# Mutating a nanobody against a Medicago paired amphipathic helix protein

The starting design is a nanobody of 119 residues that sits with all three CDR loops against a largely helical target, the paired amphipathic helix protein of Medicago truncatula (possibly a single domain of it). All structures and effects on binding described here are computed, and none has been measured.

Target sequence: MKPQKMKRIYANRPVVDYEYVARYVMKVKTRFQHAGHVYSSFLDILQMYRQKEKNLDEVIREVAILFQGHDDLIHEFANFLPLRG

Starting nanobody: QVQLQESGGGLVQAGGSLRLSCAASGSISSIDILGWYRQAPGKLRELVAAILLLGRINYADSVKGRFTISRDNAKNTVYLQMNSLKAEDTAVYYCNALRFGPSGDKYYWGQGTQVTVSS

Predicted complex (target, then binder):
Amino acid sequence: MKPQKMKRIYANRPVVDYEYVARYVMKVKTRFQHAGHVYSSFLDILQMYRQKEKNLDEVIREVAILFQGHDDLIHEFANFLPLRG
Amino acid sequence: QVQLQESGGGLVQAGGSLRLSCAASGSISSIDILGWYRQAPGKLRELVAAILLLGRINYADSVKGRFTISRDNAKNTVYLQMNSLKAEDTAVYYCNALRFGPSGDKYYWGQGTQVTVSS
Repeated sequence: MKPQKMKRIYANRPVVDYEYVARYVMKVKTRFQHAGHVYSSFLDILQMYRQKEKNLDEVIREVAILFQGHDDLIHEFANFLPLRG
Repeated sequence: QVQLQESGGGLVQAGGSLRLSCAASGSISSIDILGWYRQAPGKLRELVAAILLLGRINYADSVKGRFTISRDNAKNTVYLQMNSLKAEDTAVYYCNALRFGPSGDKYYWGQGTQVTVSS
């Protein structure tokens, strides 16, 4: 594989920036627009992590349960995790 | 409600440093995304740095390695440390906060602080 083709494959990983986060959160809101308590619960989980009332493992587990059946939302959420270090 | 006020801008020589502060009137721990944007004359506003969900930090490519965003929740303040400043960093710098909500998202912007980098 030529170096430029390899570089493009790795460069196609999602860039997690402000726009990515805003679009992800909008996707969650829209997906559950007729079950608004799911979106509210998602926001609460994030807030409790920020307030240190939940640790990262709890957040991961609860988001996976909350979004059961929505694998795209779970996989995209994983892009925010700081576990790559 | 959150009100944001930037400070720390000014005139600085190329290669120099500045530290911008953004004081918030409310708790920044309730904010989902905290960030710094900048706008040069005749240019579109661009993201400089942000603290994203779960604390992940994102920088514009043009400032990576030179700028550092940080927060102090006890002081309700967001900082932007700017080192190795270049003429192209000249802009008005804006602090931004985004809070997602069930009834709608809330965006908060500061008034901006001018940074001028002389050659």

Residues are numbered sequentially along each chain, without an antibody scheme. In CDR1, S29 and the I31 backbone hydrogen-bond to the target's R50, with which D32 forms a salt bridge. In CDR2, L52, L53 and L54 lie against a hydrophobic surface that includes target V21, L46, Y49, F77 and F80. In CDR3, L98 meets target Y18, and F100 covers target V21, V25 and L43.

Each round makes one mutation in the incumbent, the best nanobody so far, and compares the two.

## 1. N58->S

N58->S, in CDR2, is predicted to improve binding. The asparagine rests against target D17, whereas the smaller serine only grazes V16 and D17. New contacts appear elsewhere: the binder's S30 backbone hydrogen-bonds to target Q47, its framework residue L47 meets target Y18, and its R56 reaches target L83. The gain may therefore come from the nanobody settling differently. This variant becomes the incumbent.

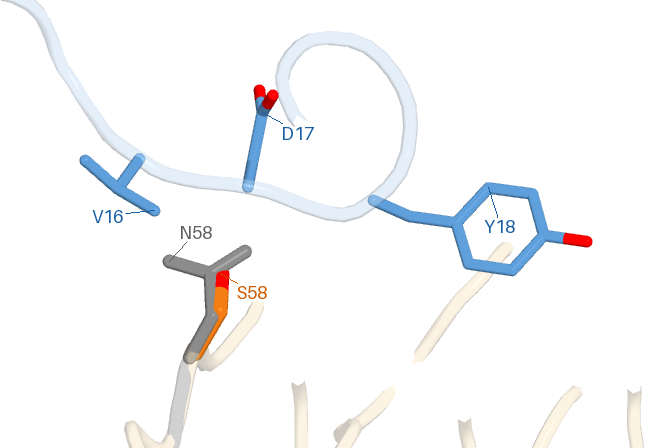
N58->S beside target V16, D17 and Y18, with the old side chain gray, the new one orange and target residues blue. The close-ups each come from a single predicted structure, whose polar contacts are dashed; only those that persist from model to model count as bonds in the text.

## 2. S58->L

With S58->L at the same position, predicted affinity is much lower. Serine lightly touches target V16 and D17, but the leucine variant cannot be placed reliably on the target. A bulky, nonpolar side chain plausibly fits poorly beside this loop's aspartate and polar backbone. Serine stays.

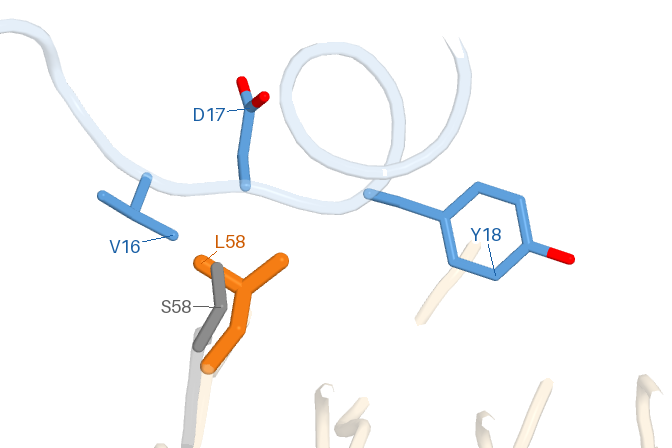
S58->L near target V16, D17 and Y18.

## 3. S30->A

The CDR1 mutation S30->A is predicted to be neutral. The backbone hydrogen bond to target Q47 gives way to glancing contact with Q47 and R50. Neither that bond nor the serine hydroxyl seems essential, and the incumbent stands.

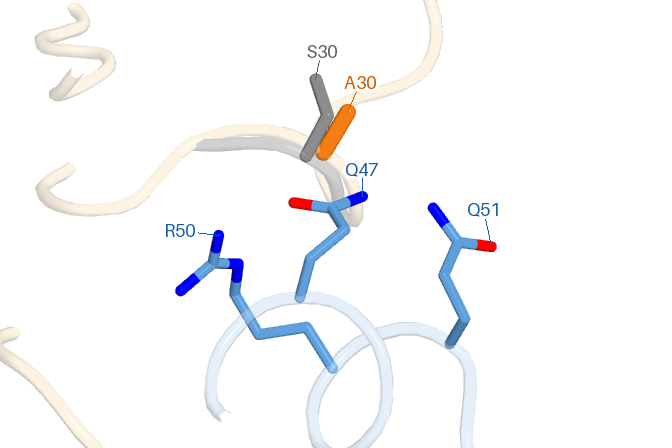
S30->A with target Q47, R50 and Q51.

## 4. D32->P

D32->P, also in CDR1, is predicted to impair binding severely. The aspartate lies against target R50 and forms a salt bridge with it, while the proline variant has no dependable binding mode. Proline removes the charge and also restricts the backbone, so either effect could be responsible. D32 is retained.

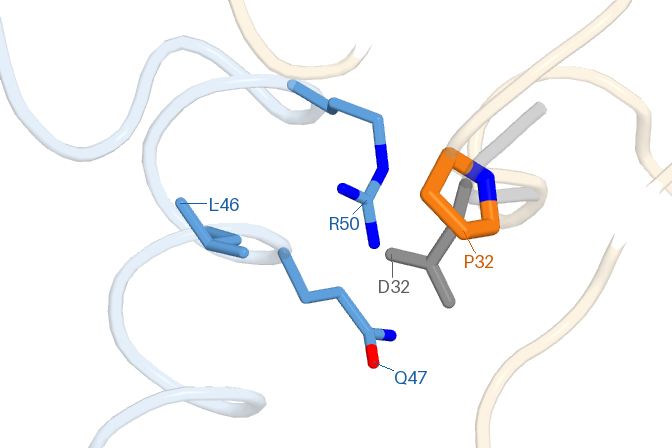
D32->P alongside target L46, Q47 and R50.

## 5. R56->S

Predicted affinity is essentially unchanged by R56->S in CDR2. The arginine contacts target V16 and L83 and hydrogen-bonds to the N79 backbone, but it also lies near the positive charge of target R13. Serine merely brushes V16. Elsewhere, binder L52 gains contact with target Y18, while binder I33 and F100 lose target V21. Relief of repulsion may offset the lost contacts. The mutation is not adopted.

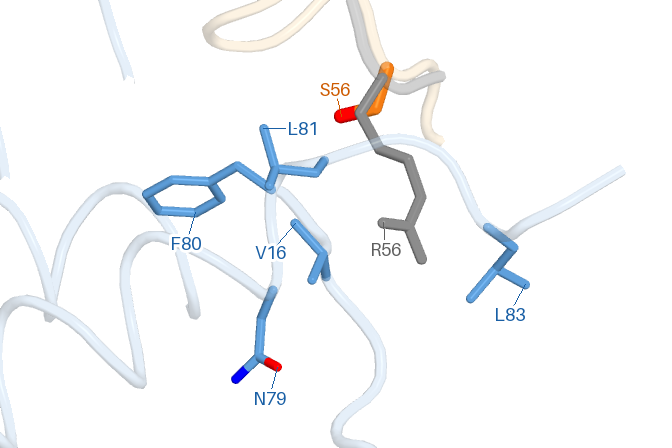
R56->S with target V16, N79, F80, L81 and L83.

## 6. I31->L

Exchanging isomers in CDR1, I31->L, makes no appreciable difference to predicted binding. Both residues hydrogen-bond to target R50 through the main chain, an interaction that need not depend on where the side chain branches. Isoleucine remains.

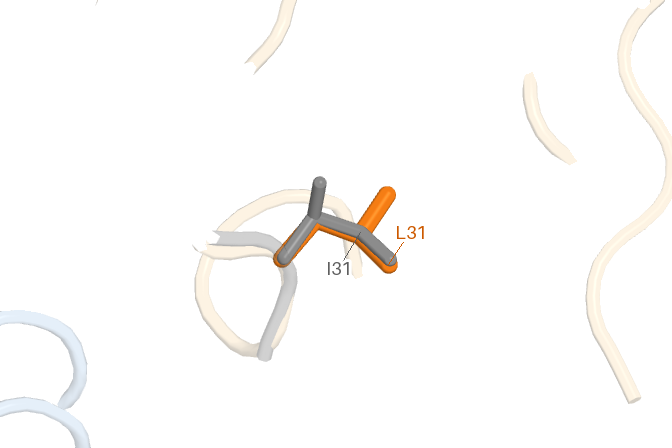
I31->L, with no target residue near enough to be drawn.

## 7. R99->F

In CDR3, R99->F is predicted to be deleterious. The arginine only skims target Q47, and phenylalanine finds no lasting partner. Three other contacts disappear: binder S30 with target Q47, binder L47 with target Y18, and binder F100 with target L43. These losses suggest that R99 helps position the surrounding interface, and it is kept.

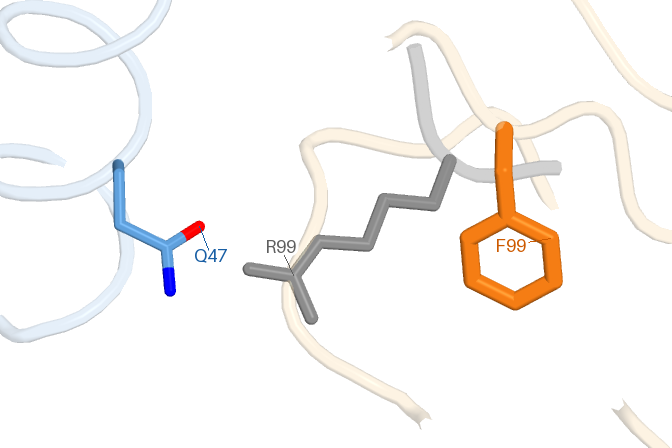
R99->F next to target Q47.

## 8. L54->F

Predicted affinity is higher with L54->F in CDR2. Leucine already occupies a pocket lined by target Y49, L56, F77, F80 and L81. Phenylalanine gives up L81 here but extends to L46 and V59, so its larger ring probably fills this hydrophobic, partly aromatic cavity more completely.

Around it, binder L52 gains target Y18 and binder R56 hydrogen-bonds to the target's F80 backbone. The binder's R56, L98 and P102 loosen their contacts with target L83, Y18 and L43, respectively. F54 joins S58 in the new incumbent.

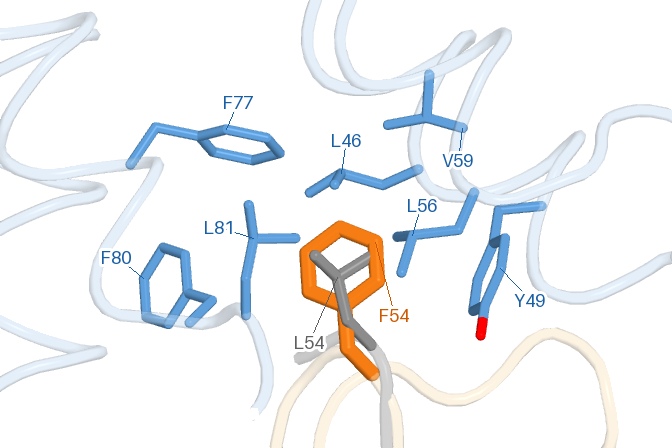
L54->F among target L46, Y49, L56, V59, F77, F80 and L81.

## 9. L98->G

The CDR3 mutation L98->G is predicted to be strongly deleterious. Leucine makes only marginal contact with target Y18, and glycine makes no persistent contact. The nanobody shifts: its S30 and I31 lose their backbone hydrogen bonds to target Q47 and R50, its L47 moves from target Y18 to D17, and its R56 meets target L81 and P82. Leucine may support the loop conformation, which flexible glycine would do poorly. The incumbent is unchanged.

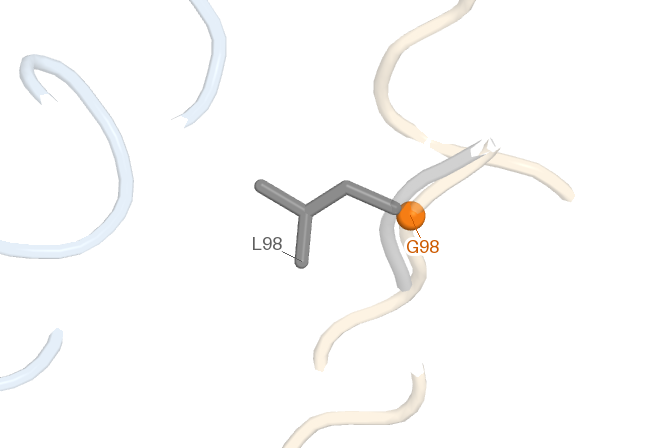
L98->G, with the old binder superimposed on the new pose and no target residue close enough to draw.

## 10. Y107->Q

Y107->Q, further along CDR3, leaves predicted affinity about where it is. Tyrosine just reaches target Y18, and glutamine has no regular contact with the target. The ring appears to contribute little, and the mutation is not carried forward.

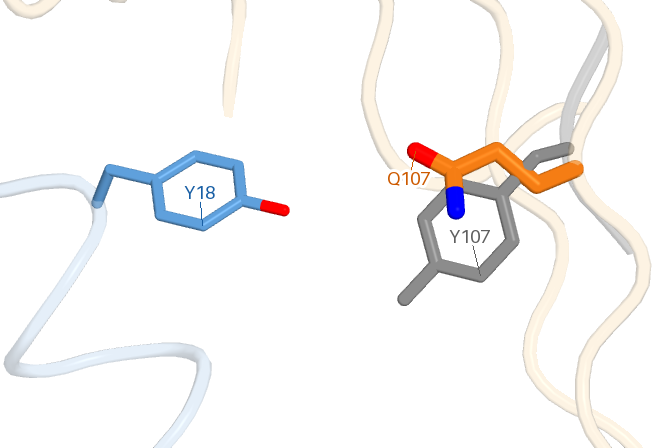
Y107->Q near target Y18.

## 11. G104->T

For G104->T in CDR3, the predicted effect on binding is neutral. Glycine has no consistent target partner, while threonine grazes target K29. The binder's S103 gains a backbone hydrogen bond to that lysine, and its L53 gains contact with target F80. These additions bring no evident benefit, so glycine stays.

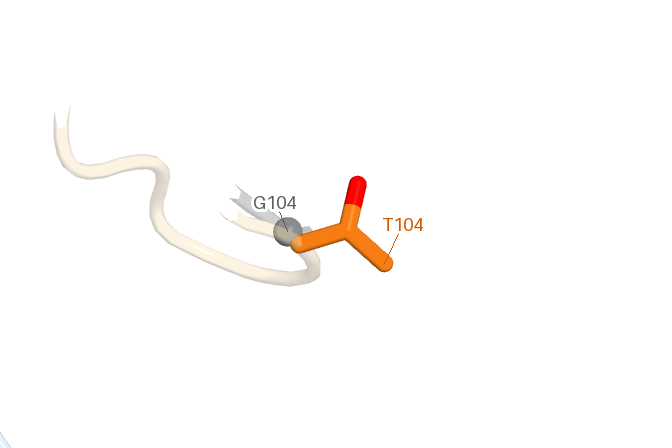
G104->T, with no target residue within drawing range.

## 12. F54->V

F54->V is predicted to impair binding greatly. Valine still touches target Y49, L56, F77 and F80 and picks up L81, but no longer reaches L46 or V59. Binder L47 and L52 both lose target Y18, and binder R56 loses its hydrogen bond to the target's F80 backbone. New contacts from binder L53 and R56 do not compensate. The short side chain probably leaves the pocket underfilled, and F54 is retained.

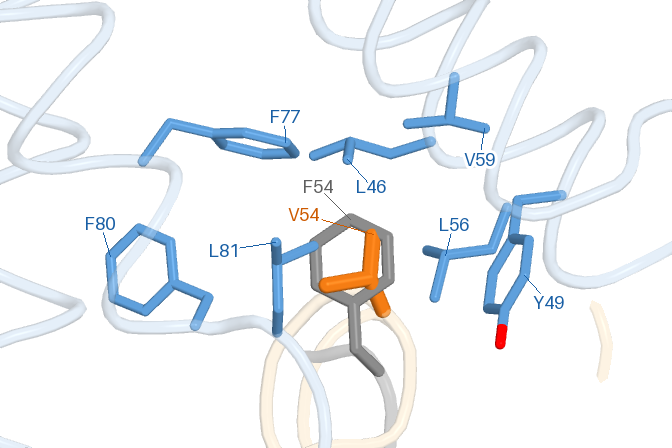
F54->V among target L46, Y49, L56, V59, F77, F80 and L81.

## 13. S58->D

S58->D is predicted to be beneficial. Serine rests against target D17 in the current incumbent; aspartate keeps that contact and adds a hydrogen bond to the backbone of target Y18. A carboxylate is a strong acceptor for a backbone NH, which may outweigh its repulsion from D17. Asparagine shows no such bond in the starting design, and a leucine side chain cannot form one. The incumbent now carries F54 and D58.

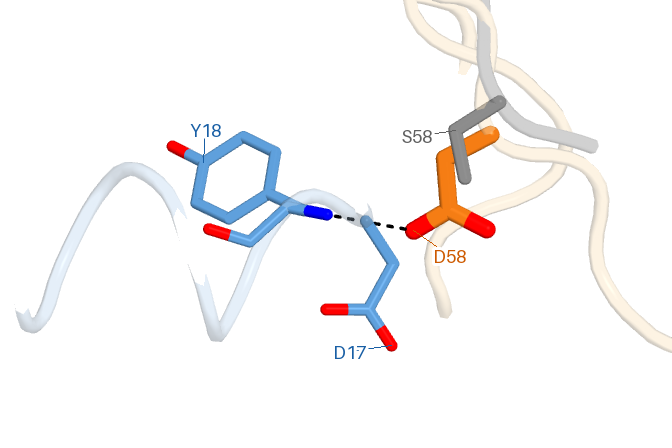
S58->D beside target D17 and Y18.

## 14. L98->G

Repeated on the new incumbent, L98->G again gives much lower predicted affinity. The faint contact with target Y18 vanishes, binder R56 approaches the like-charged target R13, and binder P102 meets target L43. This time the CDR1 hydrogen bonds survive, so their loss cannot be the general cause. The contacts do not explain so large a penalty, although a structural role for leucine remains plausible. L98 stays.

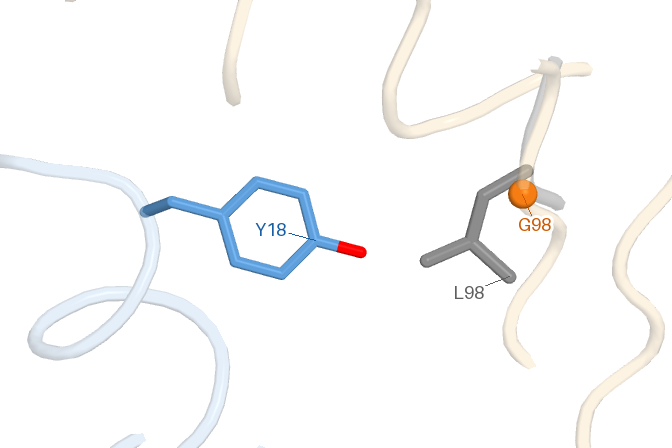
L98->G near target Y18.

## 15. Y107->Q

Y107->Q is once more predicted to be neutral. Neither side chain now holds a contact with the target, and binder R56 moves near target R13 without apparent cost. Position 107 seems peripheral, and the incumbent keeps its tyrosine.

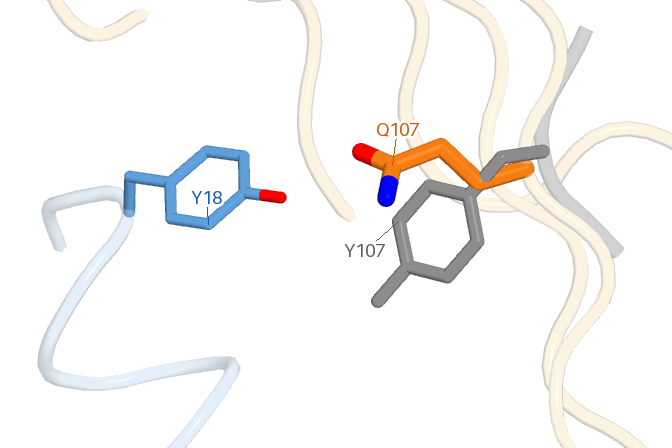
Y107->Q shown with target Y18.

## 16. F54->Y

Predicted affinity falls sharply with F54->Y. Like phenylalanine, tyrosine contacts target Y49, L56, F77, F80 and L81, but it loses L46 and V59; binder L53 gains contact with target F80. Burying a hydroxyl among nonpolar side chains is costly, which may keep the ring from seating fully. Phenylalanine is kept.

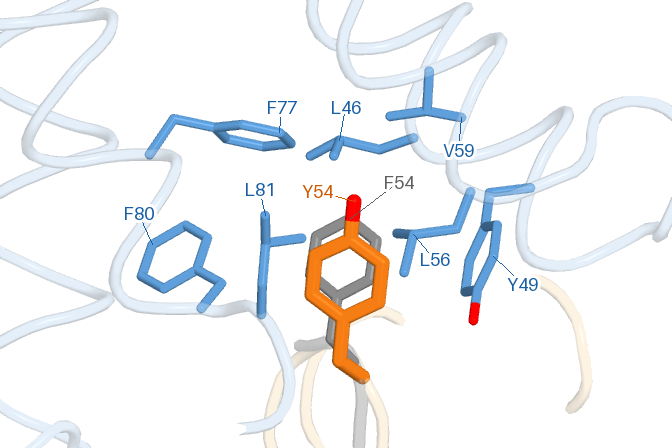
F54->Y among target L46, Y49, L56, V59, F77, F80 and L81.

## The final design and what the target favors

The best design is the incumbent from round 13, which differs from the start by L54->F + N58->D. Its predicted affinity is much higher, and its interface is modelled with confidence.

Final nanobody: QVQLQESGGGLVQAGGSLRLSCAASGSISSIDILGWYRQAPGKLRELVAAILLFGRIDYADSVKGRFTISRDNAKNTVYLQMNSLKAEDTAVYYCNALRFGPSGDKYYWGQGTQVTVSS

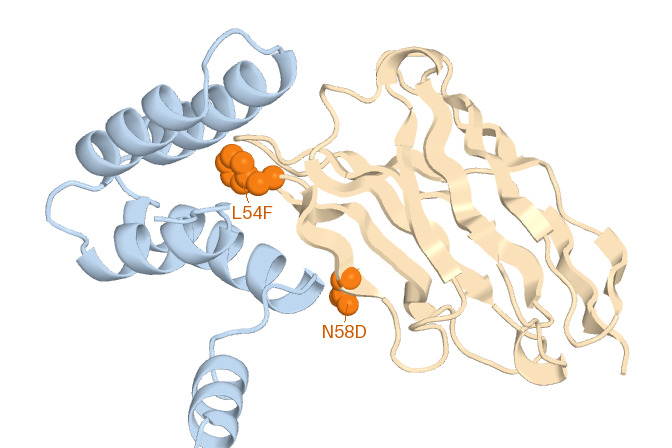
The final complex, with the target pale blue, the binder pale orange and side chains that differ from the start as orange spheres.

The predictions favor a large, nonpolar ring at binder position 54. Of the four residues tried, only phenylalanine reaches target L46 and V59, and it outperforms leucine. At binder position 58 they favor a short polar side chain, above all an aspartate bonded to the target's Y18 backbone. Binder I33, L47, L52, L53 and F100 supply the surrounding hydrophobic contacts, although none is tested by mutation.

The predictions also favor keeping the binder's D32 opposite target R50, and retaining its L98 and R99 despite their sparse direct contacts. Binder positions 30, 31, 56, 104 and 107 each tolerate the one replacement tried. The choices to avoid, on this computed evidence, are valine or tyrosine at 54, leucine at 58, proline at 32, glycine at 98 and phenylalanine at 99.